# Stepwise mutation of a nanobody against slr1234

The target is the uncharacterized HIT-like protein slr1234 from Synechocystis sp.

Target sequence: MAEDTIFSKIIRREIPAAIVYEDDLCLAFKDVNPQAPVHVLLIPKKPLPQLSAATPEDHALLGHLLLKAKEVAADLGIGDQFRLVINNGAEVGQTVFHLHLHILGGRPFSWPPG

Starting nanobody, numbered sequentially along the chain: ELQLVESGGGLVQAGGSLTVSCAASGFIGKINYIGWSRQAPGKERELVAMIILDTMKFYADTVEGRFTISRDNAKNTLYLQMNSLKPEDTAMYYCVAEAGIKRGGIGWNEEYWGQGTQVTVSG

This is the structural model for those sequences.
Amino acid sequence: MAEDTIFSKIIRREIPAAIVYEDDLCLAFKDVNPQAPVHVLLIPKKPLPQLSAATPEDHALLGHLLLKAKEVAADLGIGDQFRLVINNGAEVGQTVFHLHLHILGGRPFSWPPG
Amino acid sequence: ELQLVESGGGLVQAGGSLTVSCAASGFIGKINYIGWSRQAPGKERELVAMIILDTMKFYADTVEGRFTISRDNAKNTLYLQMNSLKPEDTAMYYCVAEAGIKRGGIGWNEEYWGQGTQVTVSG
Repeated sequence: MAEDTIFSKIIRREIPAAIVYEDDLCLAFKDVNPQAPVHVLLIPKKPLPQLSAATPEDHALLGHLLLKAKEVAADLGIGDQFRLVINNGAEVGQTVFHLHLHILGGRPFSWPPG
Repeated sequence: ELQLVESGGGLVQAGGSLTVSCAASGFIGKINYIGWSRQAPGKERELVAMIILDTMKFYADTVEGRFTISRDNAKNTLYLQMNSLKPEDTAMYYCVAEAGIKRGGIGWNEEYWGQGTQVTVSG
């Protein structure tokens, strides 16, 4: 498995990023190409390539990510109105194969999503 | 499969300038990063410069202000313009890229390396 992704380099501080949250399990940092006034990526430190590759052993990690997404959204002033996006696979827009949750907010969003 | 071929290395006097190039060819998906790494004799590889997600440029502290990375998408060529060269810049310079690939329905990140081009700074 490829352990070293661009996000792994950010976790190790080999490449700079605008980090907004970190704990033992995850890291959140600003997207370099924001699609909303607030656009943050929340990633596990475990190099899980995509959600569909997760196993039941990842239950606690995935729950942790969702709860931290809520906390990060609140800290960024969008706690009442935000959208979470996970792109699973290249055909729906995943380019880096290291699981990441997009946290988006700061403007009204339309339905449908996409 | 992505292939990376470096060229433009050589011998240059201290204080001089040199441009190295990296031609990319083959089937190329979305590139997460592309850049330059170098290895001097007896030393570990050092990341020199990078273009990340097609937008952000990164430079190592040792080369910032002297080196400029750029990419010509029409020619699929990456460049490193090296100015004010020092003997300490003597190294093999490698083009390196990471791209996502699909294997068995799961995405993977694959890192590709060229064979390198030697830069030697005398004086």

All structures and mutation effects here are computed predictions, not measurements.

## Step 1: N to V at position 109

In the binder's CDR3, N109 rests against target F97 and hydrogen-bonds to its backbone. In the V109 variant, the predicted interaction with the target is weakened, and no reliable pose emerges. Valine's side chain cannot form that hydrogen bond, a likely cause. The starting design remains the baseline.

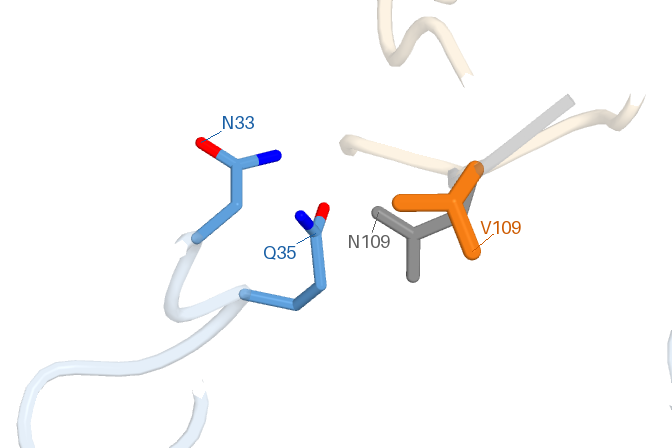
N to V at position 109 near target N33 and Q35 (blue), with the old binder overlaid on the new pose, the old side chain gray and the new one orange. Each close-up shows one of several predicted models, with close polar atoms joined by dashes; the text goes by what most predictions agree on, which may be fewer bonds.

## Step 2: T to V at position 55, G to L at 100, I to K at 106

All three old residues only graze the target: T55 at V32 and N33, G100 at T95 and F97, and I106 at P49 and Q50. Together, the mutations are expected to improve binding greatly, and this variant becomes the baseline.

V55 and L100 pack where their predecessors grazed, while K106 has no lasting contact. Binder N32 and E98 gain hydrogen bonds to the backbones of target T95 and I6, respectively, and binder K102 meets A90, though contacts with target V96 and Q50 disappear. Better nonpolar packing plausibly helps, but no single mutation can take the credit.

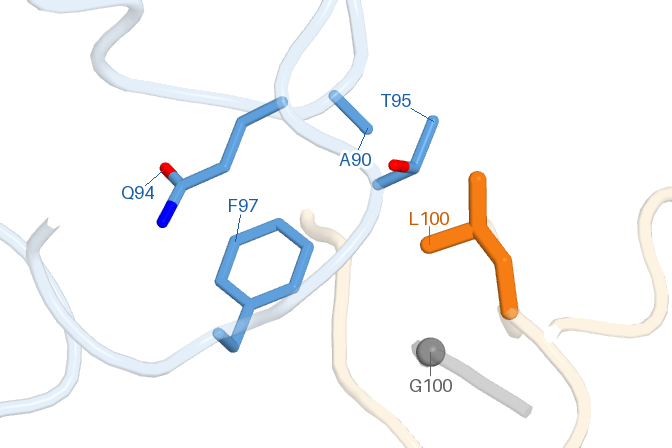
G to L at position 100, with target A90, Q94, T95 and F97.

## Step 3: W to Y at position 108

Binder W108 only brushes target F97. With tyrosine here, the binder is predicted to hold on about as tightly as the baseline, which is kept. Y108 also just brushes F97, so ring size probably matters little.

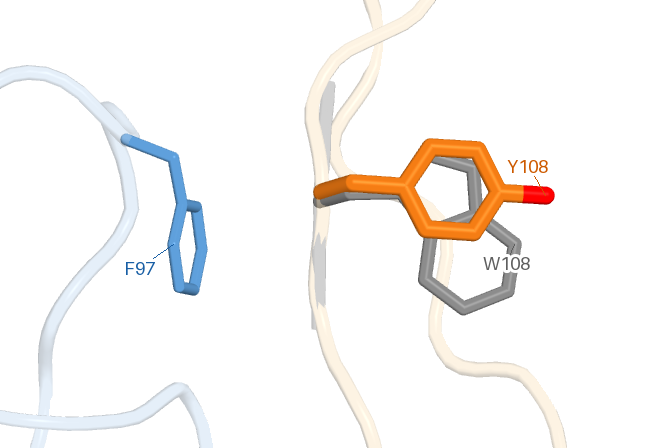
W to Y at position 108, with target F97.

## Step 4: L to R at position 53, K to E at 102

Binder L53 lies against target V32, and K102 against target A90. The variant's predicted affinity probably stays level with the baseline, so neither mutation is kept.

Both contacts survive, and R53 adds a salt bridge to target D31. Binder I52 loses target I6 and I15, however, which may offset that gain.

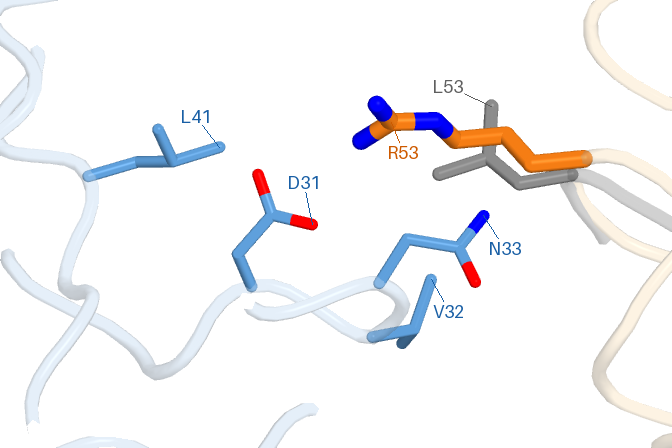
L to R at position 53, with target D31, V32, N33 and L41.

## Step 5: L to E at position 100, W to M at 108

Binder L100 packs against target T95 and F97, while W108 skims F97. In the model, these mutations likely make a far looser binder, with no dependable pose. The baseline stands. A charge beside the F97 ring is a plausible cause, although the two changes are not separated.

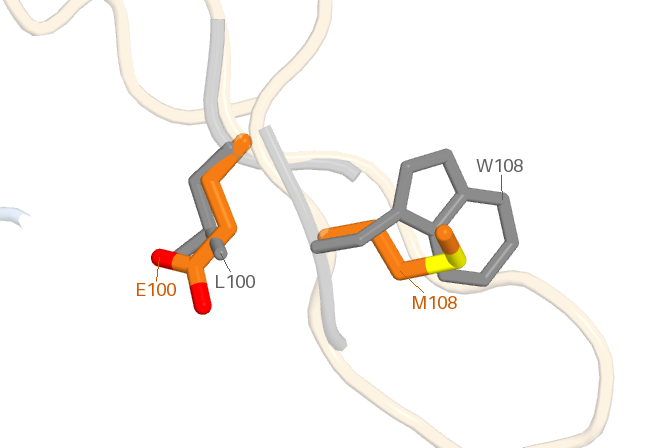
L to E at position 100 and W to M at 108, with the old binder overlaid on the new pose.

## Step 6: L to S at position 53, V to N at 55, L to H at 100

Binder L53 and V55 cover target V32, V55 also meets N33, and L100 sits on target T95 and F97. Predicted binding is severely impaired, and the pose is uncertain, so the baseline stays. Making all three side chains more polar probably removes useful nonpolar packing.

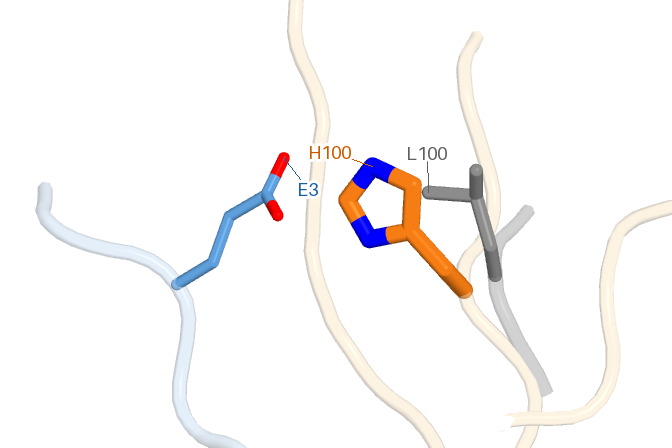
L to H at position 100 near target E3, with the old binder overlaid on the new pose.

## Step 7: N to I at position 32

In CDR1, binder N32 hydrogen-bonds to the backbone of target T95. In the I32 variant, the modelled interaction is slightly strengthened, making it the new baseline. Isoleucine gives up the bond but packs against target I6 and T95, which seems to just outweigh the loss.

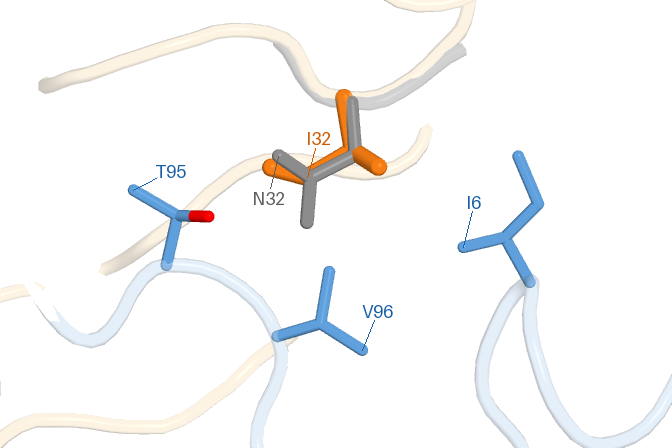
N to I at position 32, with target I6, T95 and V96.

## Step 8: V to T at position 55

Binder V55 rests on target V32 and N33. Returning to threonine is expected to leave binding as is, and the baseline keeps valine. T55 hydrogen-bonds to N33, apparently a fair trade for the packing. This hints that the gain in step 2 owes more to its other mutations.

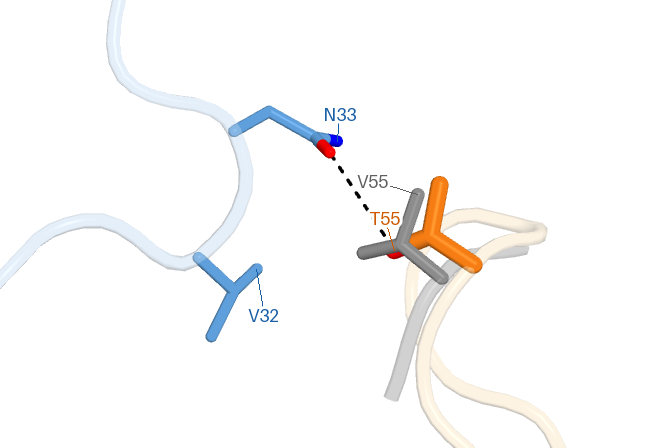
V to T at position 55, with target V32 and N33.

## Step 9: M to P at position 56, G to F at 107, N to W at 109

Binder M56 touches target V32, and G107 grazes target A90 and F97. N109 lies on F97 and hydrogen-bonds to the target backbone at T95 and F97. After these mutations, the binder is predicted to hold on far more loosely than the baseline, and they are dropped.

No trustworthy pose remains. Lost hydrogen bonds, added bulk and proline's backbone constraint could each contribute.

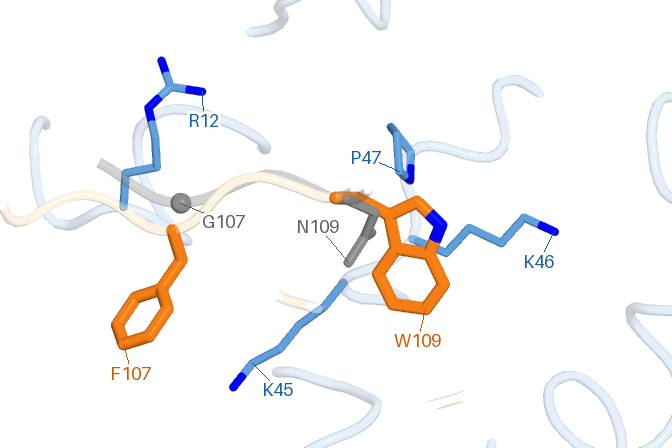
N to W at position 109 and G to F at 107 near target R12, K45, K46 and P47, with the old binder overlaid on the new pose.

## Step 10: G to V at position 107

Binder G107 makes only faint contact with target A90 and F97. The valine variant's computed affinity probably sinks below the baseline, so glycine stays.

V107 packs against both residues, but binder L100 loses target T95 and binder K102 loses A90. The loop may need glycine's small size or flexibility more than extra contact.

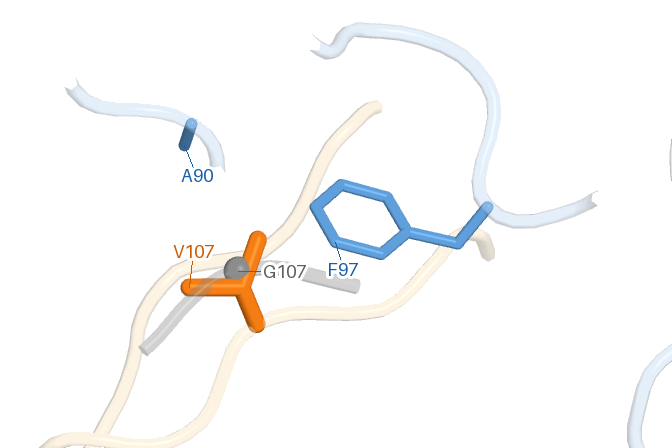
G to V at position 107, with target A90 and F97.

## Step 11: K to Y at position 30

Binder K30 just reaches target T95. By prediction, tyrosine likely makes the binder neither tighter nor looser, and it is not adopted. Y30 settles on T95 while binder I32 shifts from T95 to target V96, so contacts seem merely redistributed.

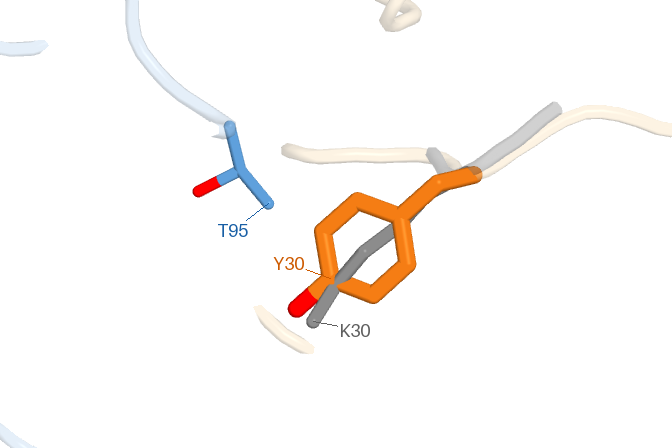
K to Y at position 30, with target T95.

## Step 12: W to V at position 108

Binder W108 lightly touches target F97. With valine, modelled binding is unchanged, as is the baseline. V108 touches F97 just as lightly, suggesting that this position needs no aromatic ring.

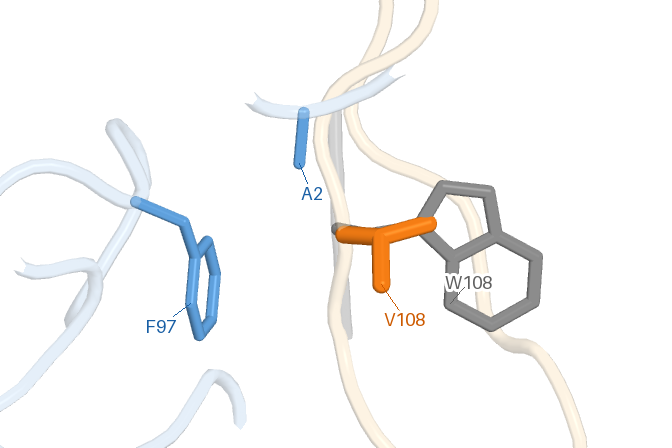
W to V at position 108, with target A2 and F97.

## Step 13: Y to W at position 33, G to L at 107, E to A at 111

Binder Y33 packs against target I6 and K9, G107 skims target A90 and F97, and E111 forms a salt bridge with K9. In this variant, the predicted interaction is greatly weakened, and the baseline is retained.

The pose is too uncertain to read. Alanine cannot keep the salt bridge, and the two larger side chains may crowd the interface, but their shares of the loss are unknown.

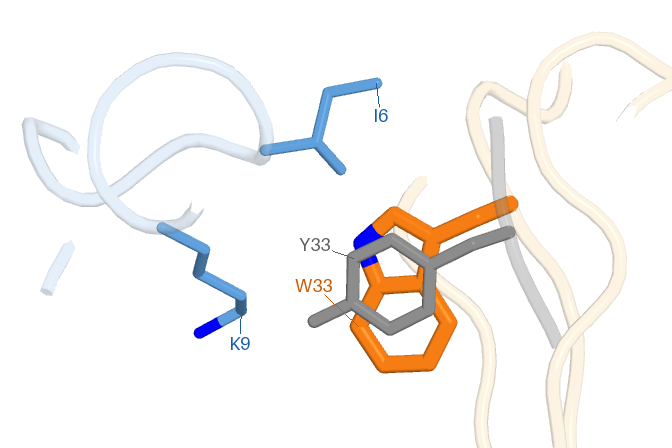
Y to W at position 33, with target I6 and K9.

## Step 14: M to Y at position 56

In CDR2, binder M56 leans on target V32. Tyrosine is expected to weaken binding, so methionine stays.

Y56 packs against V32 and N33 and hydrogen-bonds to both, while binder V55 loses V32 and binder L100 loses target T95. The ring may displace its neighbours, but the contacts do not clearly explain the decline.

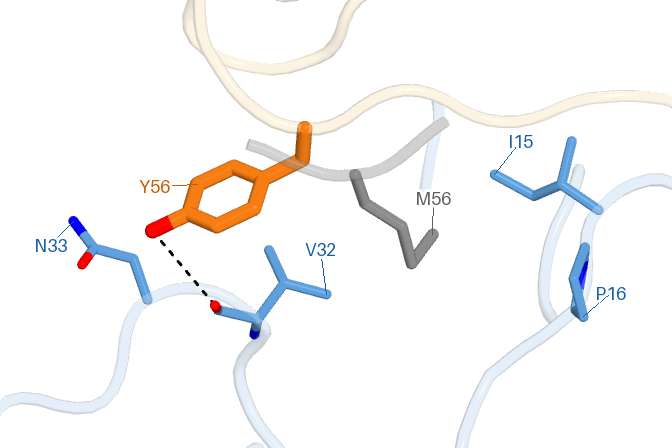
M to Y at position 56, with target I15, P16, V32 and N33.

## Step 15: V to G at position 55, M to Y at 56

Binder V55 and M56 both contact target V32, and V55 also reaches N33. After both mutations, the modelled binder holds on more loosely than the baseline, and neither is kept.

Y56 still meets V32, while G55 has no stable contact. Clearing space beside the tyrosine apparently fails to rescue it.

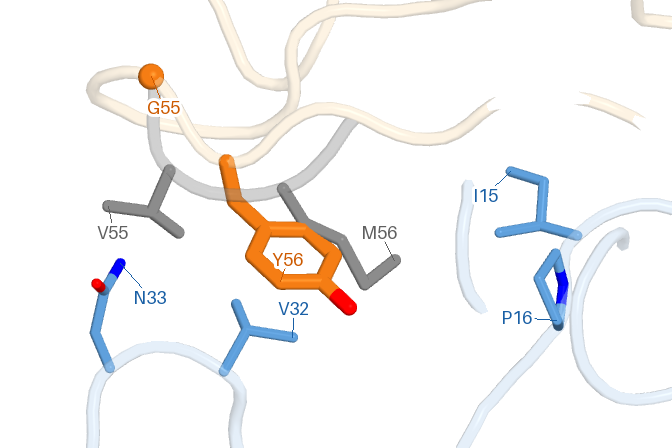
M to Y at position 56 and V to G at 55, with target I15, P16, V32 and N33.

## Step 16: L to E at position 53, K to I at 57

In the current baseline, binder L53 only brushes target V32 and N33, and K57 has no persistent target contact. The variant's predicted affinity probably rises slightly, and it becomes the baseline.

E53 packs against V32, while I57 stays off the target. That closer contact may help, but either mutation could be responsible.

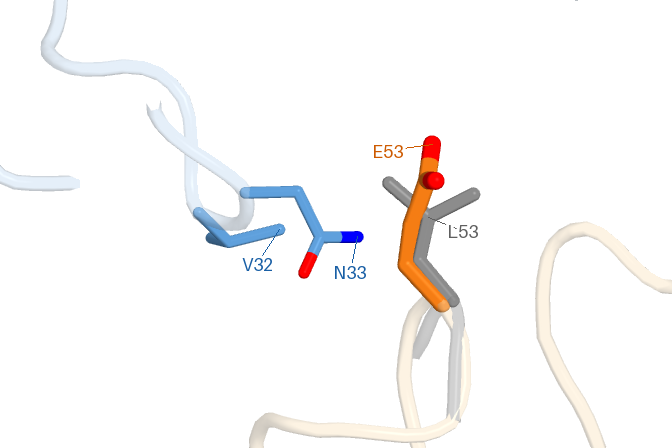
L to E at position 53, with target V32 and N33.

## Step 17: I to T at position 28

Binder I28, in CDR1, makes no consistent contact with the target. In the model, threonine likely makes a slightly tighter binder, and it is carried forward. T28 also stays off the target, and some contacts with target K9 and I15 are lost elsewhere, so the contacts leave this gain unexplained.

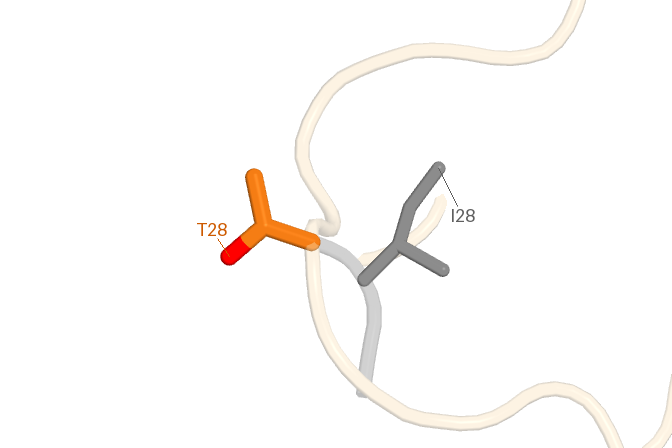
I to T at position 28 of the binder.

## The resulting design

The best design combines steps 2, 7, 16 and 17. It is predicted to bind far better than the start, with moderate confidence in the modelled interface.

Final sequence: ELQLVESGGGLVQAGGSLTVSCAASGFTGKIIYIGWSRQAPGKERELVAMIIEDVMIFYADTVEGRFTISRDNAKNTLYLQMNSLKPEDTAMYYCVAEALIKRGGKGWNEEYWGQGTQVTVSG

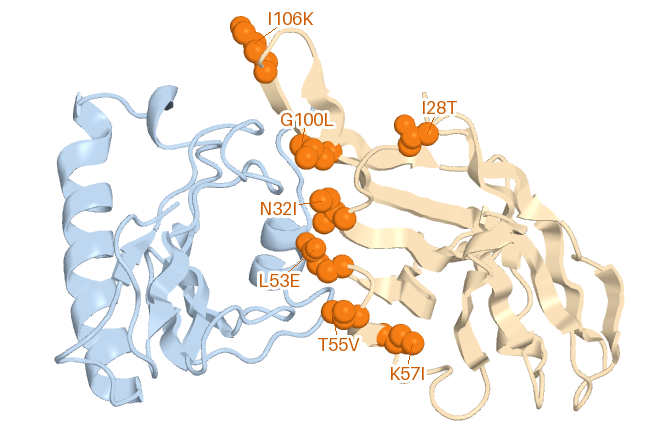
The final complex, with the target pale blue, the binder pale orange and side chains that differ from the start as orange spheres.

## What this target wants from a binder

The predictions favor nonpolar packing on the target's T95 to F97 loop and on helix residue I6. Binder L100 covers T95 and F97, I32 spans T95 and I6, and Y33 and I52 also meet I6. Binder F58 rests on target I15 and P16.

The favored designs also keep specific polar partners: binder N109 for the backbone of target T95 and F97, E98 for the I6 backbone, and acidic E111 for target K9. Of these, only N109 is tested alone. Around target V32 and N33, the predictions accept valine or threonine at binder position 55, prefer methionine to tyrosine at 56, and tolerate either charge at 53. Positions 30 and 108 accept the substitutions tried.

The predictions disfavor valine in place of binder G107 or N109. Charged or polar residues at 100 and loss of E111 also look risky, though that evidence comes from combined mutations. Added contact at one position is not enough: V107 and Y56 each touch more of the target, yet both lower predicted binding.